Client: My target is universal stress protein F from Gammaproteobacteria: MFNHILIPVDLAHQEQLARLQESARLLIDGAGSITLLYVDPITVHKEALMTQLGEDQYAEHQREAEAQLQSLSESLEVENVTMNVVTREGSAHDQILEYASEISADAILMMASRPGLTDYFIGSTAERVVRHADCSVFVIR

My starting design is an 89-residue minibinder: GKEKLTYEGFILSPPDLMILAPPNKDINDPKKNRPLIIDPDFKAKDGTTDLTVKDKDGKEHPFTADMKKVKESKDGDLALYKAILTEKN

Predicted complex (target, then binder):
């Protein structure tokens, strides 16, 4: 079982939270830690958003994402486990791999990007993480 | 040893795609600590079974898996198996 699990999350698609929570409960070792990671792709659109809507609206976008991540953390609470939330900006697979290495995660637990569509497709983000990770990767469908 | 490799790890089943990654990686040493890719259609069970796994290069490696269920979800939809994989030949 694992001591530090990194869970990359998709704030737009939360319909599989129960399965994610059950998987995390099975994988975590007692008083370990779980880190929820949201990778915001907004970096590509940051300048356009600030130009069109101003800096106050960009800051509100960031606060909204952080609030959703915190709410998700409360929904995924695992008894006696330290829950952390982290937000990054950029390419999902790059940030997942970089952050997993940075925190020395011993497992990555992630959802397939298009669950239920086809059994053979797990998504480009999951496939890239699976190919390059230095720790165990669990992809749930 | 040199004659056979043994991995210890966990399999979340069913259905799951799992990579058994060694805790320490040295990609310049082809005999040690290669991640193993288990077929997502593999269904774990208590006991011993044969399975073929792939490394990062797509090369197939025959293993014997000795598995024991150590946890399951409340609804029984998911189970965690402790696995000892021993390379054959």
């Amino acid at each position: 079982m694992f001591n530090h699990i990194l869970i990359p999350v998709d704030l737009a698609h939360q319909e599989q939270l129960a399965r994610l929570q059950e998987s995390a409960r099975l994988l975590i070792d007692g008083a370990g830690s779980i880190t929820l990671l949201y990778v915001d792709p907004i970096t590509v659109h940051k300048e356009a958003l600030m130009t069109q809507l101003g800096e106050d609206q960009y800051a509100e976008h960031q606060r909204e994402a952080e609030a959703q991540l915190q709410s998700l953390s409360e929904s995924l609470e695992v008894e006696n486990v330290t829950m952390n939330v982290v937000t990054r900006e950029g390419s999902a697979h790059d940030q997942i791999l970089e952050y997993a290495s940075e925190i020395s995660a011993d497992a990555i637990l992630m959802m397939a990007s298009r669950p239920g569509l086809t059994d053979y497709f797990i998504g480009s983000t999951a496939e890239r993480v699976v190919r390059h990770a230095d720790c165990s990767v669990f992809v749930i469908r | 040893g040199k004659e056979k490799l043994t991995y210890e790890g966990f399999i979340l089943s069913p259905p799951d795609l799992m990579i058994l990654a060694p805790p320490n990686k040295d990609i310049n040493d082809p005999k040690k600590n290669r991640p193993l890719i288990i077929d997502p259609d593999f269904k774990a069970k208590d006991g011993t079974t044969d399975l073929t796994v792939k490394d990062k290069d797509g090369k197939e490696h025959p293993f014997t898996a000795d598995m024991k269920k150590v946890k399951e979800s409340k609804d029984g939809d998911l189970a965690l198996y402790k696995a000892i994989l021993t390379e054959k030949n």

How does it sit?

Consultant: All the structures and binding effects here are computed, with nothing measured in a lab. Binder L17 and I19 form backbone hydrogen bonds with target V139 and V137, pairing strand with strand, while binder M18 rests against target F138. Binder F10 covers target M1 and F2, and binder L12, L78 and L80 line the target helix that includes R19 to L27. Binder K71 hydrogen-bonds to the target backbone at R25 and I28. This design is our first reference.

Client: What does L78V do?

Consultant: Computed binding stays about level. In this binder loop, leucine meets target R19 and E22, whereas valine meets R19 and L26. The backbone bond from binder L17 to target V139 also drops out, with no clear net cost. We keep leucine.

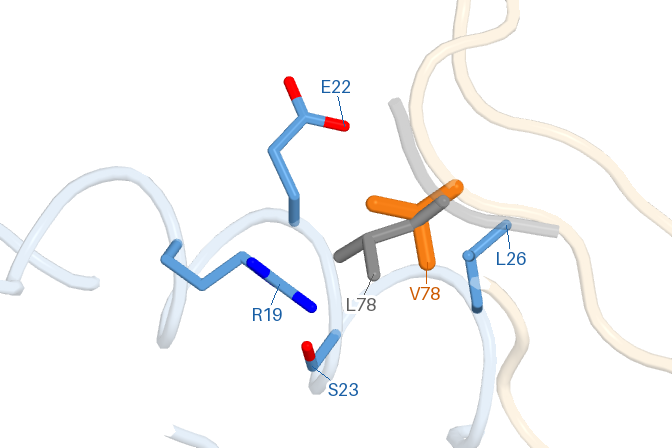
L78V beside target R19, E22, S23 and L26, with the old side chain gray, the new one orange and target residues blue. Throughout, dashed lines are the polar contacts of just the one model drawn; the text counts only contacts that most of the models share.

Client: And K25H+L78Y?

Consultant: The predicted effect is neutral, so the reference stands. Binder loop residue 25 trades its salt bridge to target D134 for a glancing contact with R131, while tyrosine keeps leucine's partners, target R19 and E22. Binder I27 gains target H132, and binder L12 loses target S23. The salt bridge seems dispensable, at least in this combination.

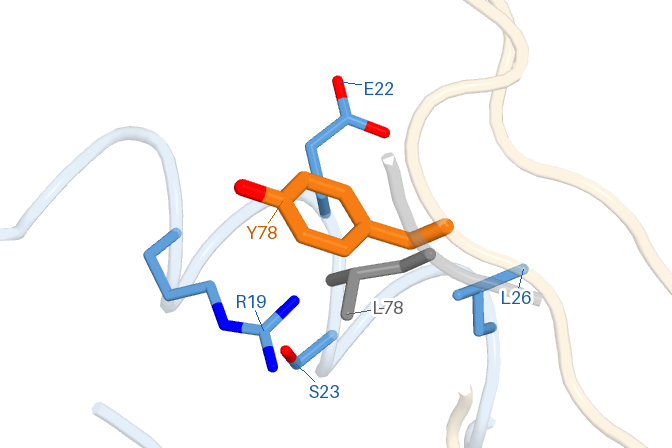
L78Y with target R19, E22, S23 and L26.

Client: What about F10V, in the binder's first strand?

Consultant: It is predicted to bind about as well, and is not adopted. Valine keeps target F2 and exchanges M1 for F138. The binder shifts, and its K71 loses the hydrogen bond to target R25.

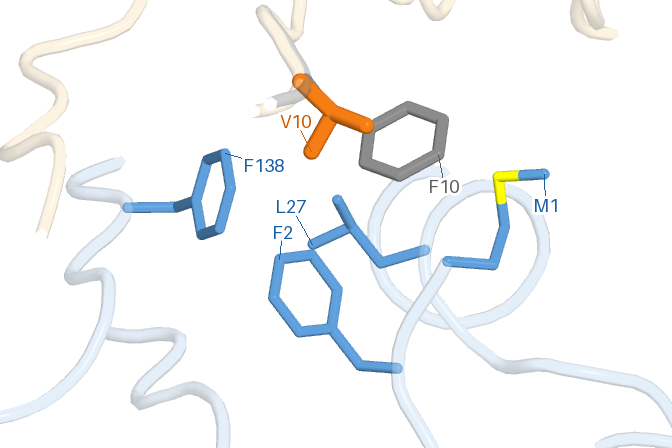
F10V with target M1, F2, L27 and F138.

Client: How does K71F fare?

Consultant: Computed binding goes down. Lysine, in the binder's fifth strand, lies against target M1 and L26 and bonds to the backbone at the helix end. Phenylalanine's side chain cannot donate hydrogen bonds, a plausible cause, though this design cannot be placed reliably. Lysine stays.

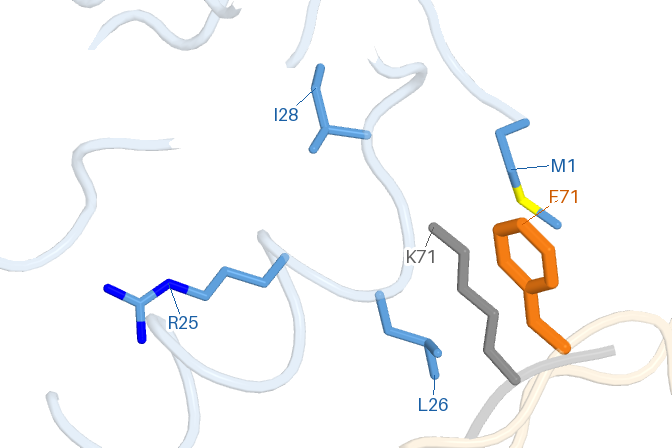
K71F with target M1, R25, L26 and I28.

Client: What happens with L12K?

Consultant: Predicted binding is essentially unchanged. This first-strand leucine touches target S23, L26 and F138. Lysine retains the last two, perhaps because its hydrocarbon stem can stand in for leucine. The reference is unaltered.

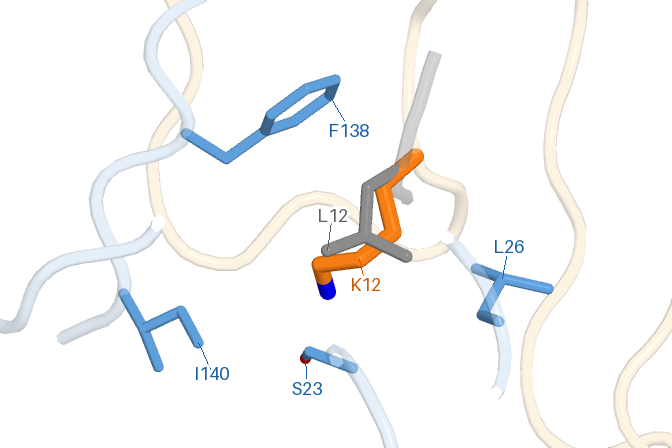
L12K with target S23, L26, F138 and I140.

Client: And L12Q+L78W?

Consultant: That design is predicted to bind more weakly and is set aside. Its placement is too uncertain to read new contacts. Polar glutamine may suit target L26 and F138 poorly, or tryptophan may crowd target R19 and E22. Since lysine and tyrosine are tolerated at these respective positions, neither swap is the obvious culprit.

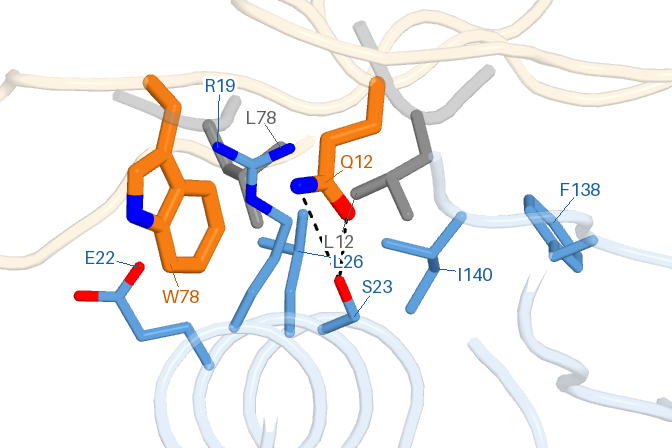
L12Q+L78W with target R19, E22, S23, L26, F138 and I140.

Client: What about L80P, in the binder's sixth strand?

Consultant: Computed binding holds steady. Proline keeps target M1 and L26 but loses L27. Binder K74 replaces L78 against target E22, adding a backbone hydrogen bond but approaching the like-charged target R25. These changes may offset one another, and we retain leucine.

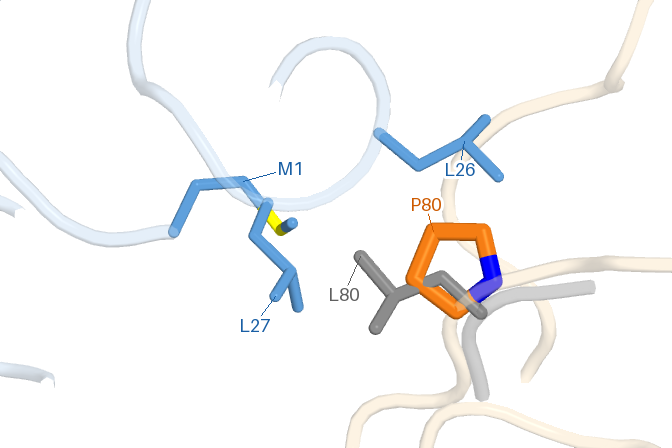
L80P with target M1, L26 and L27.

Client: What does F10A give?

Consultant: A neutral predicted effect, leaving the reference in place. Alanine still reaches target M1 and F2 and adds F138, so the binder's ring appears unnecessary. Elsewhere, binder D39 and P40 pick up target Y120, while binder L12 leaves target S23.

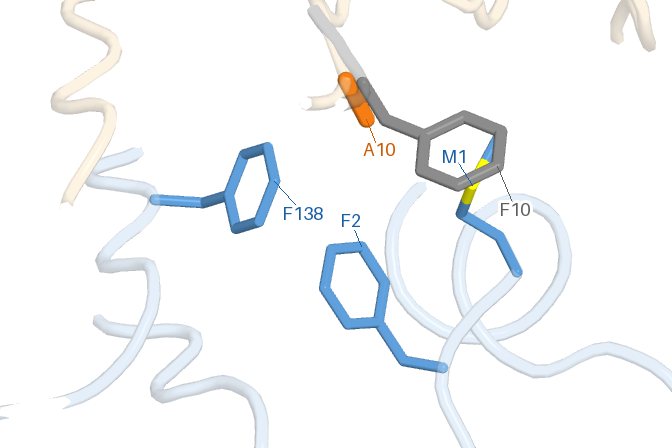
F10A with target M1, F2 and F138.

Client: And F10Q?

Consultant: Again, computed binding hardly moves. Glutamine holds target F2 but not M1. Binder P40 gains target Y120, and binder M18 loses target F138. Even a polar residue seems acceptable here, though F10 stays.

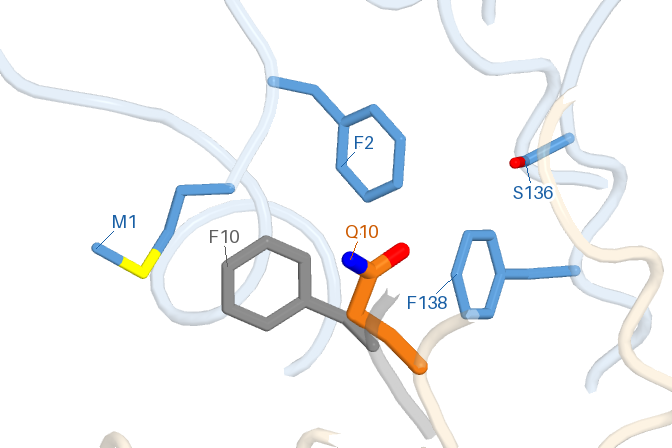
F10Q with target M1, F2, S136 and F138.

Client: How about L12W+D16L?

Consultant: The predicted effect is negative, so neither swap is kept. In the reference, binder L12 nestles among target S23, L26 and F138, and binder loop residue D16 only grazes target V139, I140 and R141. Tryptophan might be too bulky, but no dependable arrangement emerges and the two swaps cannot be separated.

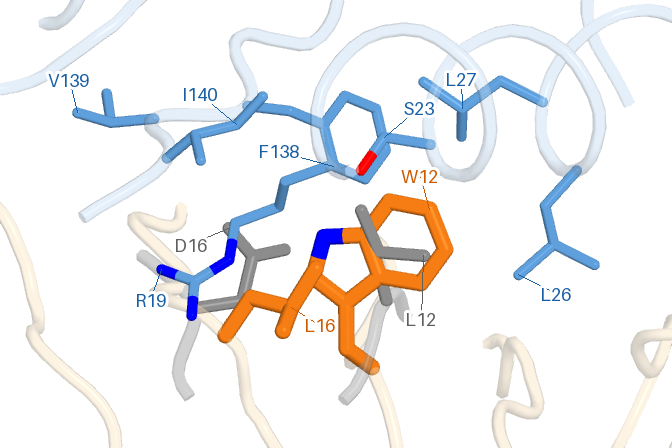
L12W+D16L with target R19, S23, L26, L27, F138, V139 and I140.

Client: What comes of D16V+A21P?

Consultant: Computed binding goes up, making this the new reference. Where aspartate skims the surface, valine settles against target I122 and R141 and forms a backbone hydrogen bond with V139. Proline, also in a loop, gives up alanine's contact with target C135, and binder K71 loses its bond to target I28. Valine favors extended backbones and may lengthen the strand pairing, but the gain belongs to the pair.

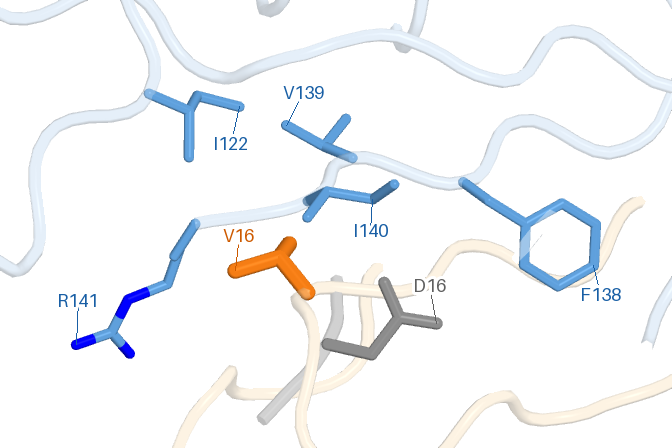
D16V with target I122, F138, V139, I140 and R141.

Client: From there, what does L80Y do?

Consultant: It is predicted to bind much more weakly, so leucine stays. Tyrosine keeps target M1 and L26, adds L27 and hydrogen-bonds to the M1 backbone. Binder V16 and L17 gain contacts too, although binder K71 loses a bond to the backbone of target L26. These contacts don't explain so large a drop.

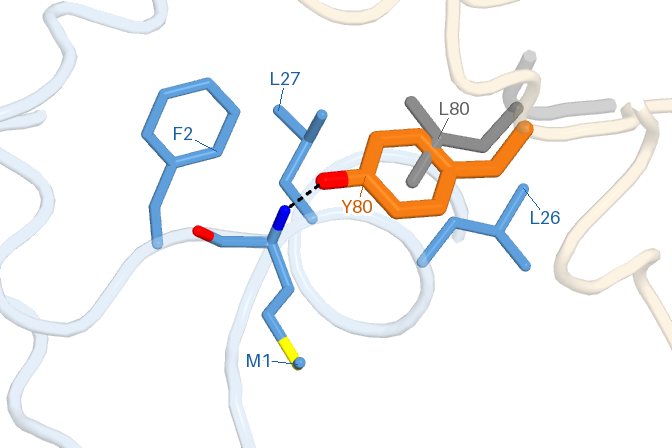
L80Y with target M1, F2, L26 and L27.

Client: And L80W?

Consultant: Computed binding goes down sharply, and the reference stands. Leucine's fit against target M1 and L26 gives way to no trustworthy placement. With proline tolerated earlier and both aromatics costly, I infer that room here is limited.

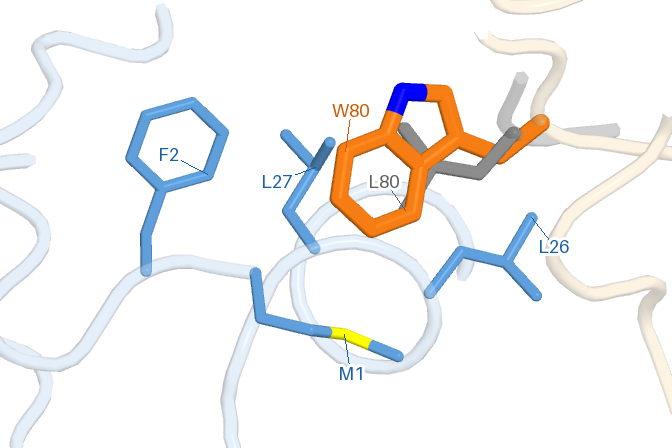
L80W with target M1, F2, L26 and L27.

Client: What about P15G?

Consultant: The predicted effect is positive, and this design becomes the reference. Either loop residue only brushes target R19 and V139, with glycine also near R141. Next door, however, binder V16 gains target F138 and binder L17 gains target I122. Glycine's flexibility may let those neighbors settle closer.

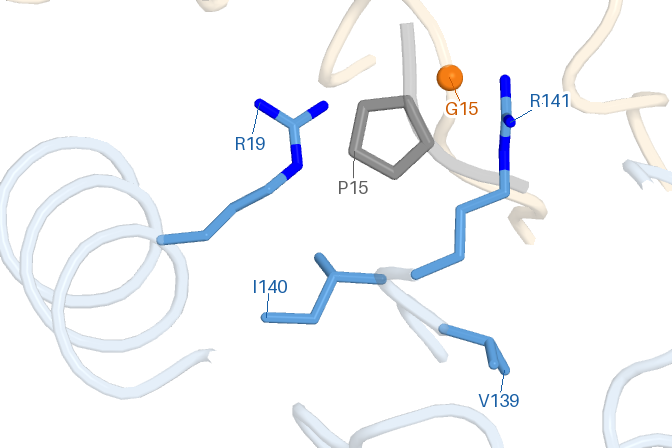
P15G with target R19, V139, I140 and R141.

Client: How does I19V fare?

Consultant: It is predicted to bind more tightly and is carried forward. In the binder's second strand, valine preserves isoleucine's contacts with target V130 and V137, including the backbone bond to V137. Binder L17 now reaches target V130 too, possibly because the shorter side chain makes room.

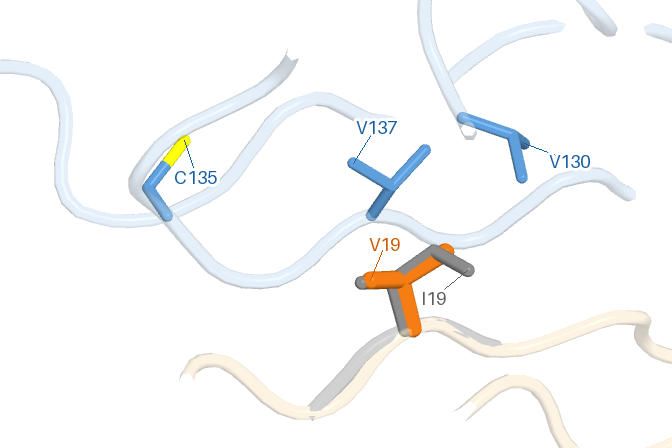
I19V with target V130, C135 and V137.

Client: And D39L?

Consultant: There is no appreciable change in computed binding, so aspartate stays. It has no lasting target partner in this binder loop, whereas leucine meets target Y120. An added contact need not bring a predicted gain.

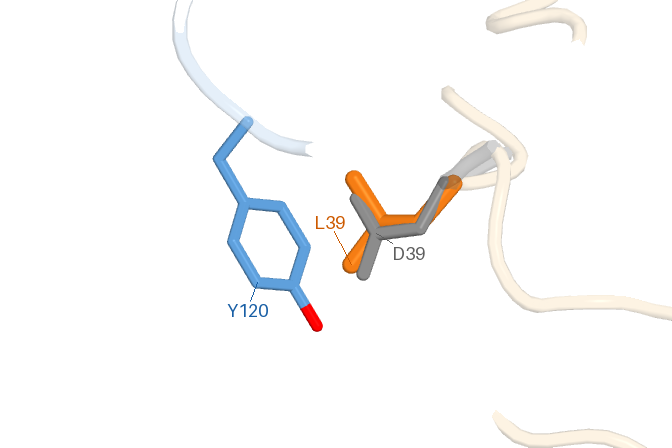
D39L with target Y120.

Client: Which design is best overall?

Consultant: The one carrying P15G+D16V+I19V+A21P, which has a confidently modelled interface and is predicted to bind far more tightly than the start: GKEKLTYEGFILSPGVLMVLPPPNKDINDPKKNRPLIIDPDFKAKDGTTDLTVKDKDGKEHPFTADMKKVKESKDGDLALYKAILTEKN

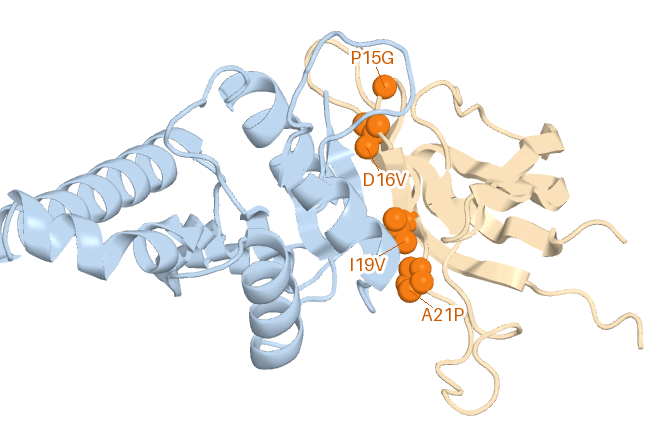
The final complex, with the target pale blue, the binder pale orange and side chains that differ from the start as orange spheres.

Client: So what does this target want from a binder?

Consultant: The predictions favor backbone pairing from binder 17 and 19 to target V139 and V137, with nonpolar side chains around it: binder L17 and the compact V19 against target V130, and binder M18 against target F138. They also favor glycine at binder 15, and valine at 16 together with proline at 21.

Along the target helix, they favor keeping a hydrogen-bond donor such as lysine at binder 71 and a modest side chain such as leucine at 80. Binder 12 accepts leucine or lysine against target L26 and F138, while binder 10 is permissive and the swaps at 25 and 39 bring no predicted benefit. Avoid phenylalanine at 71, the pairs L12Q+L78W and L12W+D16L, and above all large aromatics at 80.